The binder covered a mostly helical face of its target, a DUF4326 domain-containing protein, where hydrophobic patches lay among charged side chains and neighbouring loops. It was a 73-residue minibinder with four helices and an N-terminal loop. All structures and binding outcomes here came from computation, and none was measured.

Target sequence: MKPDITVVNKHHKAVGEYIGRGSPLGNPIPINNEIGDTRTVVIAKYKVWLDQKIADEDPVVCNELNRLAHIVMQDKPLRLVCYCKPQACHGDVIRAVLLKALKDLK

Starting binder sequence: QLRVRFSSSSSEADIAAIVAVALRRAGVSSEERRDFRELTRGVSAEEFERLAREILDEEEARAVVRLFEELRQ

Structure prediction before any mutation:
């Protein structure tokens, strides 16, 4: 009963739940090295953004997180699809949030 | 359907744990190491390990703690 959540790249013909631009959990924060918004910094900023949406009980974000959590609760593999892997990205944040929530339920 | 509750904590340690999870793979660049050090400047190893174990199973948590220690050298 180990959760199976993996972030995968859409270019590798991965089938799963899309988390890129235009989706409820898409990363609104662009990488911009000119102002110090490197990949690592953007991931940190995405975590803060996601936490704020959760704290506000934003229905778009929270309903999607719930939908994804229920897939995992059914012991189904969850593939979070974006265009960023093998680079670290916001999908890694979503994975961590889901894993924590599922452990808290136990 | 059960409504799942999600944590919304954004402490430096929570952010550090998430970033370390994202960076857990071979070949962390010098730039990523520098940014990680800046983001985690105030985070104790004890607090980091506690949070990593709250998110991850033991095997992945150990790997992430090892990465935290390596990147902070």
């Amino acid at each position: 009963m180990k959760p199976d959540i993996t972030v995968v790249n859409k270019h590798h013909k991965a089938v799963g739940e899309y988390i890129g631009r235009g989706s409820p959990l898409g990363n609104p924060i662009p990488i911009n090295n000119e102002i110090g918004d490197t990949r690592t910094v953007v991931i940190a900023k995405y975590k803060v953004w996601l936490d704020q949406k959760i704290a506000d009980e934003d229905p778009v974000v929270c309903n999607e997180l719930n939908r994804l959590a229920h897939i995992v609760m059914q012991d189904k593999p969850l593939r979070l699809v974006c265009y960023c892997k093998p680079q670290a990205c916001h999908g890694d944040v979503i994975r961590a949030v889901l894993l924590k929530a599922l452990k808290d339920l136990k | 359907q059960l409504r799942v509750r999600f944590s919304s904590s954004s402490s430096e340690a929570d952010i550090a744990a998430i970033v370390a999870v994202a960076l857990r793979r071979a070949g962390v660049s010098s730039e990523e190491r520098r940014d990680f050090r800046e983001l985690t400047r105030g985070v104790s190893a004890e607090e980091f390990e506690r949070l990593a174990r709250e998110i991850l199973d033991e095997e992945e948590a150990r790997a992430v703690v090892r990465l935290f220690e390596e990147l902070r050298q």

Each variant made substitutions in the baseline, the best binder up to that point, beginning with the starting design.

Arg3Lys was predicted to diminish binding sharply. The arginine had hydrogen-bonded to target Asn63 and rested against Asn66, whereas lysine only grazed Asn66. The binder shifted, and its Ser8 and Ser9 lost contacts. Since the charge was unchanged, arginine's reach and hydrogen-bonding geometry probably mattered in this pose.

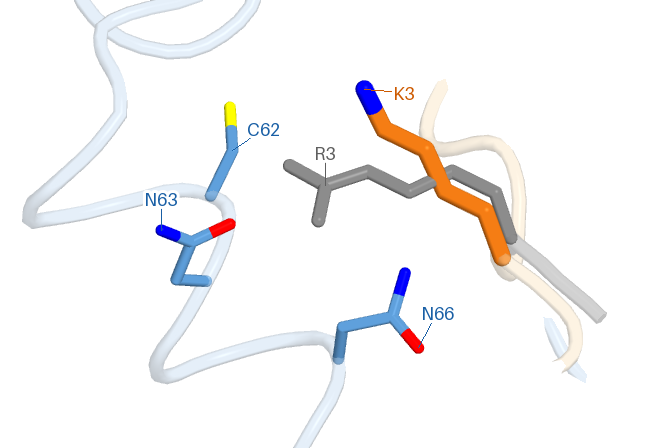
Arg3Lys is shown beside target Cys62, Asn63 and Asn66, with the old side chain gray, the new one orange and target residues blue. Here and below, any dashes link polar atoms that lie close in one sampled model; the text follows the consensus of the predictions, so the two can differ.

With Val4Pro + Asp14Glu, predicted affinity increased, and the pair entered the baseline. Proline gave up valine's backbone hydrogen bond to target Asn66 but extended its packing from Ala69 to Met73 and Leu105. In the binder's first helix, the longer glutamate reached target Lys100, where aspartate had lacked a steady partner. Either substitution, or both, could have supplied the gain.

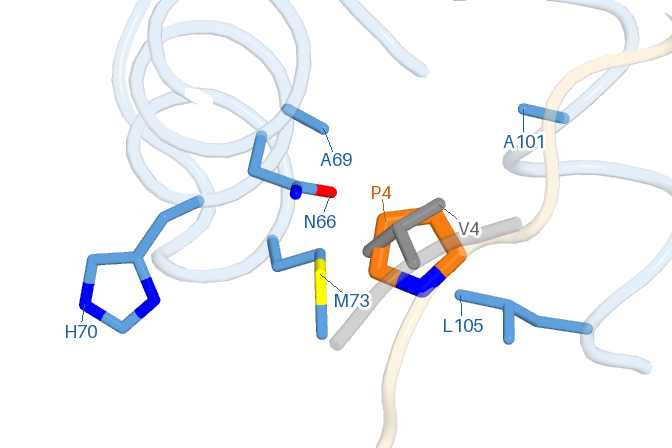
Val4Pro is shown with target Asn66, Ala69, Met73 and Leu105.

Ile18Leu + Leu23Met, both in the first helix, was expected to hurt considerably. Isoleucine had touched target Ile43, Lys47, Asp92, Val93 and Ala96, of which leucine kept only Lys47 and Ala96. Methionine traded packing against target Arg39 for glancing contact with Thr40 and Ala88. Isoleucine's branching may have fitted better, although neither change was tested alone.

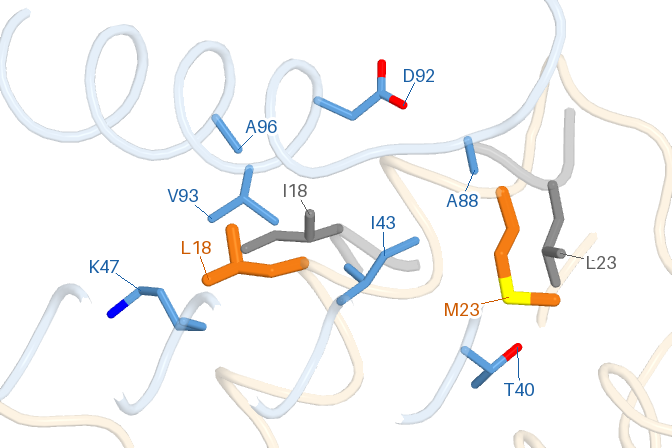
Ile18Leu + Leu23Met is shown among target Thr40, Ile43, Lys47, Val93 and Ala96.

Gly27Pro left predicted affinity about the same and was not kept. This loop position lost its backbone hydrogen bond to target Arg39 and found no replacement, suggesting that the bond contributed little.

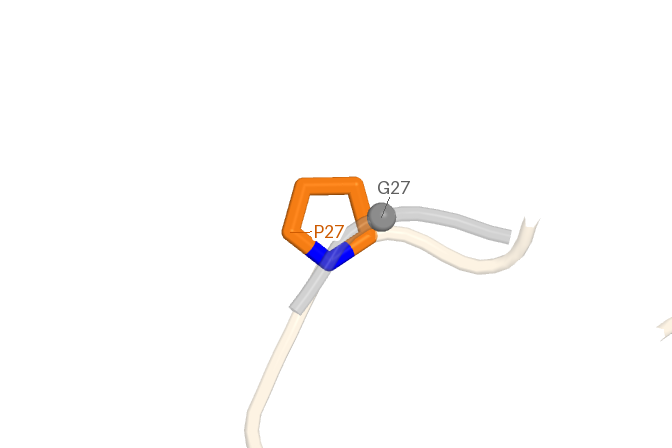
Gly27Pro is shown with no target residue near enough to draw.

Glu32Asn was predicted to boost binding and was carried into the baseline. In the second helix, glutamate had packed against target Thr38 and Arg39, forming a salt bridge to Arg39 and a hydrogen bond to its backbone. Asparagine merely brushed target Thr40. These contacts did not explain the improvement, though an exposed salt bridge can cost as much in desolvation and lost mobility as it returns.

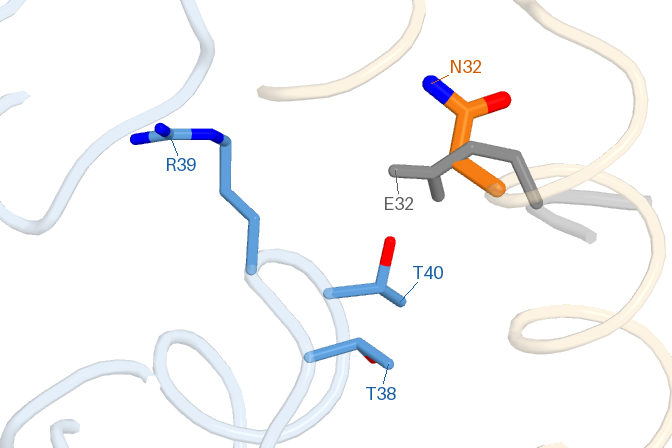
Glu32Asn is shown beside target Thr38, Arg39 and Thr40.

Predicted affinity decreased steeply with Ser9Arg + Leu23Tyr. Binder loop position 9 only skimmed target Asp51 before and after. Tyrosine turned a faint contact with target Thr40 into hydrogen bonds and packing, and also reached Ala88. However, binder Val19 lost its packing against target Ala44, as did binder Arg25 against target Asp92. The larger ring may have unseated the first helix.

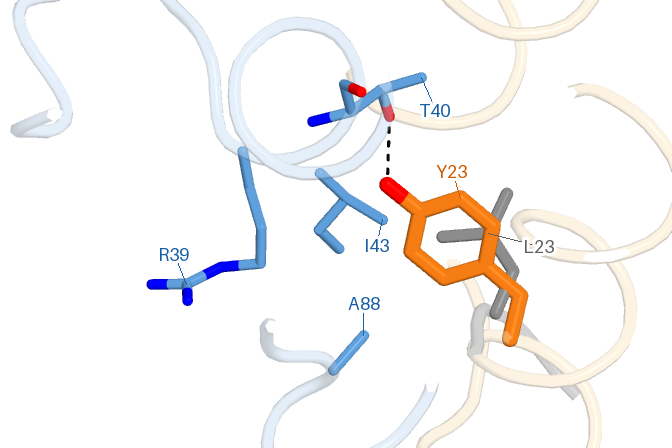
Leu23Tyr is shown with target Arg39, Thr40, Ile43 and Ala88.

Val19Leu was expected neither to help nor to hurt, so the baseline stood. From the first helix, leucine retained target Ala44 and added Thr40 and Ile43, while binder Leu39 moved from target Ala44 to Val41. The site apparently accommodated the extra carbon without rewarding it.

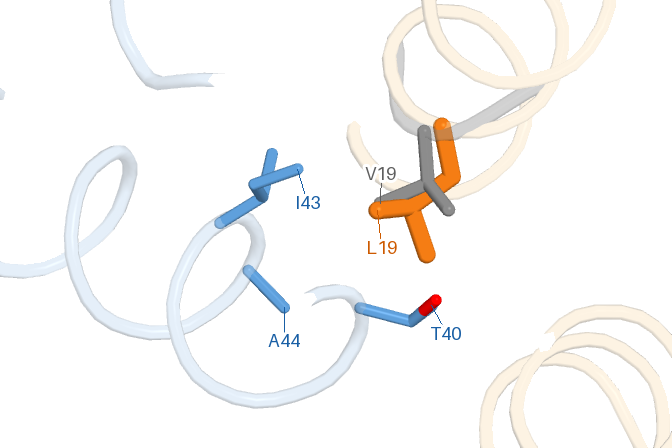
Val19Leu is shown against target Thr40, Ile43 and Ala44.

Ala22Val + Glu60Arg was predicted to diminish binding greatly. Binder Ala22 had sat against target Asp92, and Glu60, in the binder's fourth helix, had formed a salt bridge with target Arg95. The variant could not be placed reliably, leaving its contacts unknown. Crowding by valine and repulsion between arginines were both plausible causes.

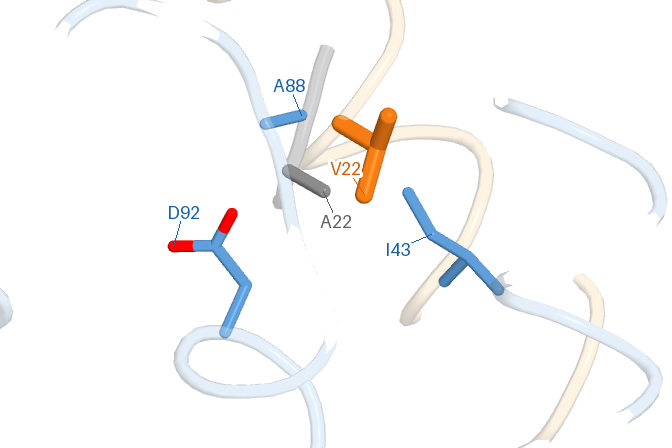
Ala22Val is shown near target Ile43, Ala88 and Asp92.

Ser8Asn + Leu56Trp, a pair of loop substitutions, brought a large decrease in predicted affinity. Asparagine preserved serine's contacts with target Ile54 and Ala55. Tryptophan kept the backbone hydrogen bond to target Lys103 and added packing against Ala96 and Leu99. Meanwhile, binder Arg25 stopped packing against target Asp92 and approached target Arg95, a meeting of like charges that may have outweighed the added contact.

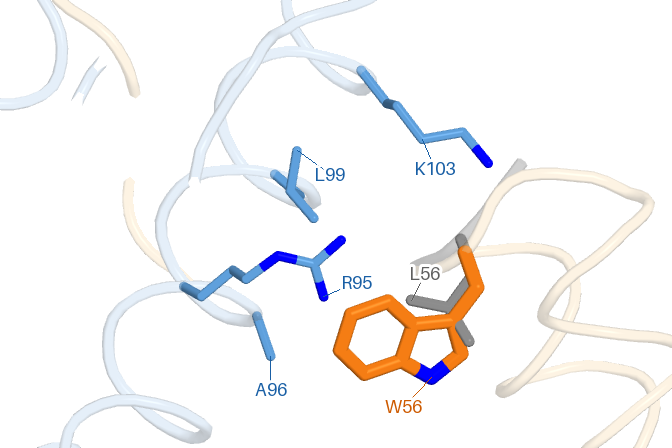
Leu56Trp is shown with target Arg95, Ala96, Leu99 and Lys103.

Phe6Glu was expected to hurt severely. From the N-terminal loop, phenylalanine had nestled among target Ile54, Leu65, Asn66, Val97, Leu98 and Ala101. With glutamate, no dependable pose emerged. This single change probably removed a major anchor while offering a charge to a largely nonpolar pocket.

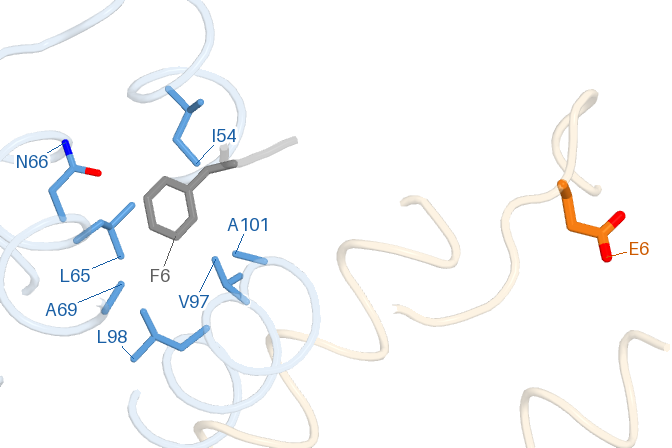
Phe6Glu is laid onto the earlier design's pose, among target Ile54, Leu65, Val97 and Leu98.

For Leu2Trp + Arg25Tyr, predicted affinity decreased markedly. Tryptophan lost leucine's backbone hydrogen bond to target His70 and its packing against Leu105. The first-helix arginine had paired with target Asp92 and hydrogen-bonded to the backbones of Pro86 and Gln87, whereas tyrosine only grazed Pro86. Contacts gained elsewhere evidently did not compensate, and either substitution could have been responsible.

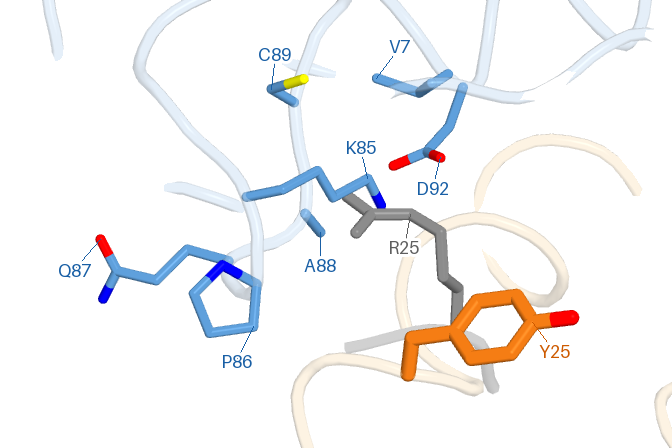
Arg25Tyr is shown beside target Pro86, Gln87 and Asp92.

Val64Ala was predicted to diminish binding substantially. Neither side chain made steady contact with the target from the fourth helix. Even so, binder Ile55 lost target Ala96, and binder Arg25 gave up packing against target Asp92 and neared Arg95. The smaller residue may have disturbed the binder's internal packing and, through it, the interface.

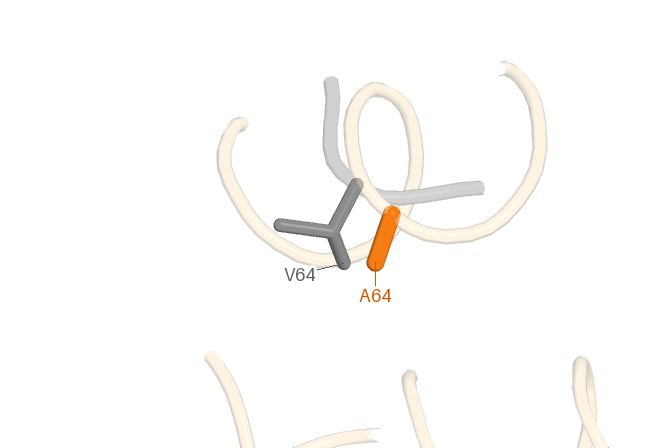
Val64Ala is shown without target residues, none being close enough.

Pro4Arg + Phe6Tyr was expected to hurt. Arginine abandoned proline's packing against target Ala69 and Met73. Tyrosine hydrogen-bonded to target Asn66 and the Leu65 backbone but no longer touched Val97 or Leu98, and binder Ser10 lost its hydrogen bonds. The loop seemed better served by nonpolar residues at these positions, though their effects could not be separated.

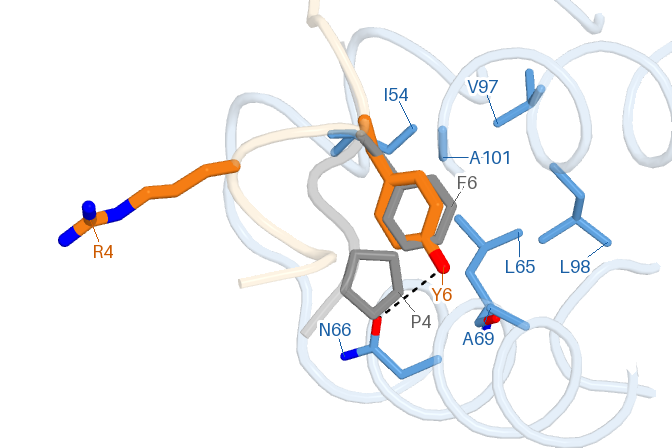
Pro4Arg + Phe6Tyr is shown with target Leu65, Asn66, Ala69, Val97 and Leu98.

Predicted affinity decreased sharply with Asp35Phe + Glu59Gly. The second-helix aspartate had hydrogen-bonded to target Thr38 and lain against Thr38 and Thr40. Phenylalanine instead met target Lys45 and Val48, in a shifted pose that cost binder Pro4 and Ser8 contacts. Binder position 59 had no steady partner either way, but glycine could have loosened the fourth helix.

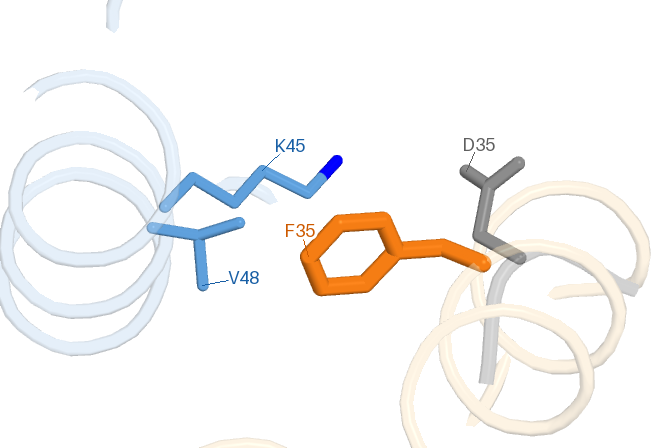
Asp35Phe is shown near target Lys45 and Val48, with the old binder laid onto the new pose.

Arg5Lys + Leu56Ile was expected to hurt a great deal. Both loop positions kept their contacts, a light touch on target Ala101 and a backbone hydrogen bond to target Lys103, respectively. The damage may have been indirect, since binder Arg25 lost its salt bridge to target Asp92 and settled against the positively charged target Arg95.

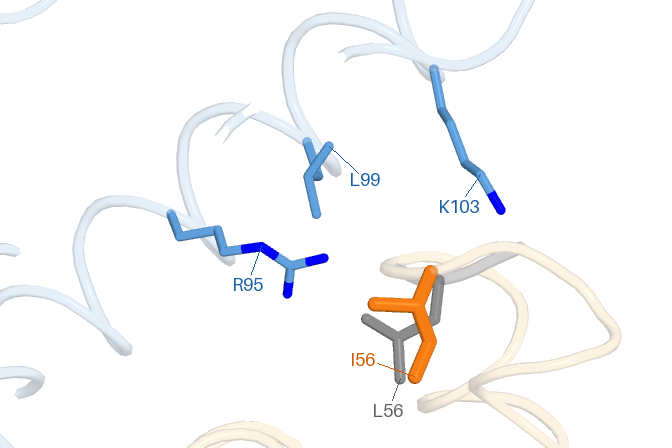
Leu56Ile is shown beside target Arg95, Leu99 and Lys103.

Glu59Asn made no appreciable difference to predicted binding and was not retained. Neither residue engaged the target steadily, so the charge at this fourth-helix position appeared dispensable.

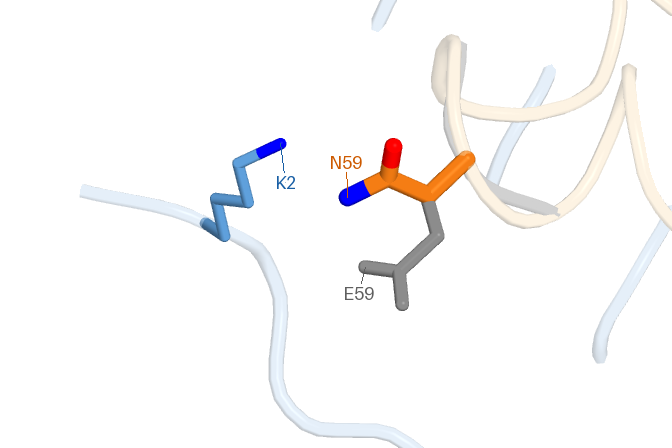
Glu59Asn is shown with target Lys2.

Leu39Phe was predicted to diminish binding strongly. In the second helix, the ring kept leucine's contact with target Ala44 and added Thr40 and Val41, but binder Val19 lost its own contact with that alanine. The bulkier side chain may have crowded out its neighbour.

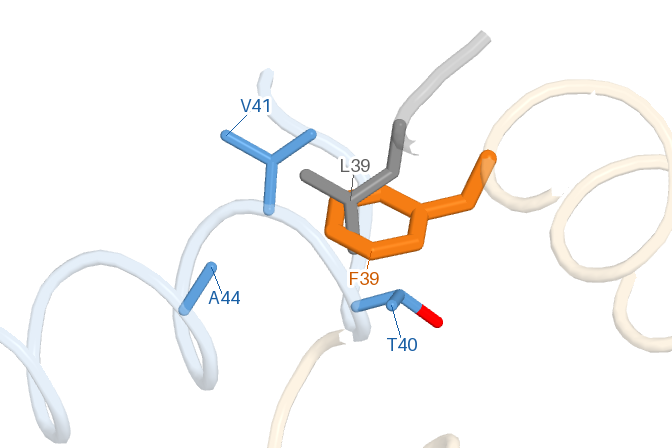
Leu39Phe is shown against target Thr40, Val41 and Ala44.

With Arg53Glu, predicted affinity was essentially unchanged, and the baseline stayed. This third-helix residue hydrogen-bonded to target Lys103 through its backbone in both versions, which probably explained why reversing the charge was tolerated.

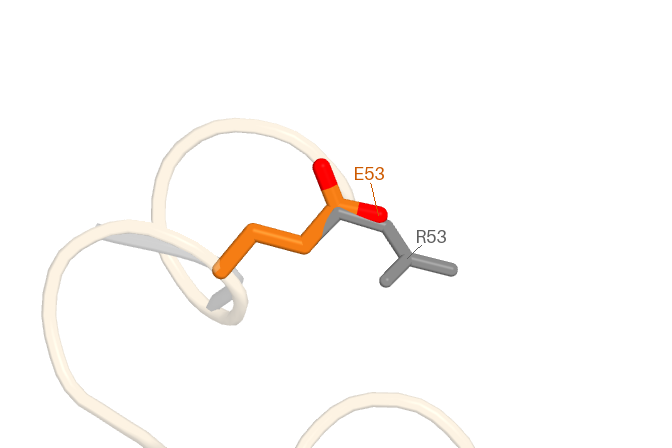
Arg53Glu is shown with no target residue within drawing range.

The best design overall carried Val4Pro + Asp14Glu + Glu32Asn. Its predicted binding was far better than that of the starting design, and its interface was modelled with confidence.

Final binder sequence: QLRPRFSSSSSEAEIAAIVAVALRRAGVSSENRRDFRELTRGVSAEEFERLAREILDEEEARAVVRLFEELRQ

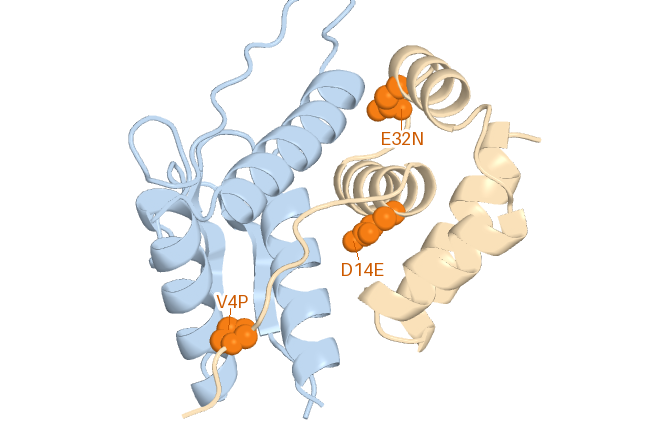
The whole final complex is shown with the target pale blue, the binder pale orange and the side chains of Val4Pro + Asp14Glu + Glu32Asn as orange spheres.

Taken together, the predictions favored a nonpolar aromatic anchor at binder position 6, with phenylalanine filling the target pocket around Ile54, Leu65, Val97 and Leu98. In the same loop, the preferred design placed Pro4 against target Ala69 and Met73, and used Ser10 to hydrogen-bond with target Lys47 and Asp51. Proline's benefit was seen only together with binder Glu14, and arginine was preferred over lysine at binder position 3 in the starting design.

Along the binder's helices, the favored pattern was close packing by modest side chains: Ile18 against target Lys47, Val93 and Ala96, a small Ala22 against target Asp92, and aliphatic residues at 19 and 39 around target Ala44. Polar contacts joined binder Asp35 to target Thr38, binder Glu60 to target Arg95, and binder Arg25 to target Asp92 and the nearby loop backbone. Positions 18, 22, 25, 35 and 60 were changed only in pairs, so their individual needs remained inferences, although binder Arg25 lost packing against target Asp92 in several of the poorest variants.

The predictions also favored asparagine over a salt-bridging glutamate at binder position 32, and tolerated the charge changes tried alone at 53 and 59. They disfavored a negative charge at 6, an aromatic ring at 39, and trimming binder Val64 despite its lack of steady target contact. Added bulk that won new contacts was repeatedly expected to hurt when existing contacts were lost along the way.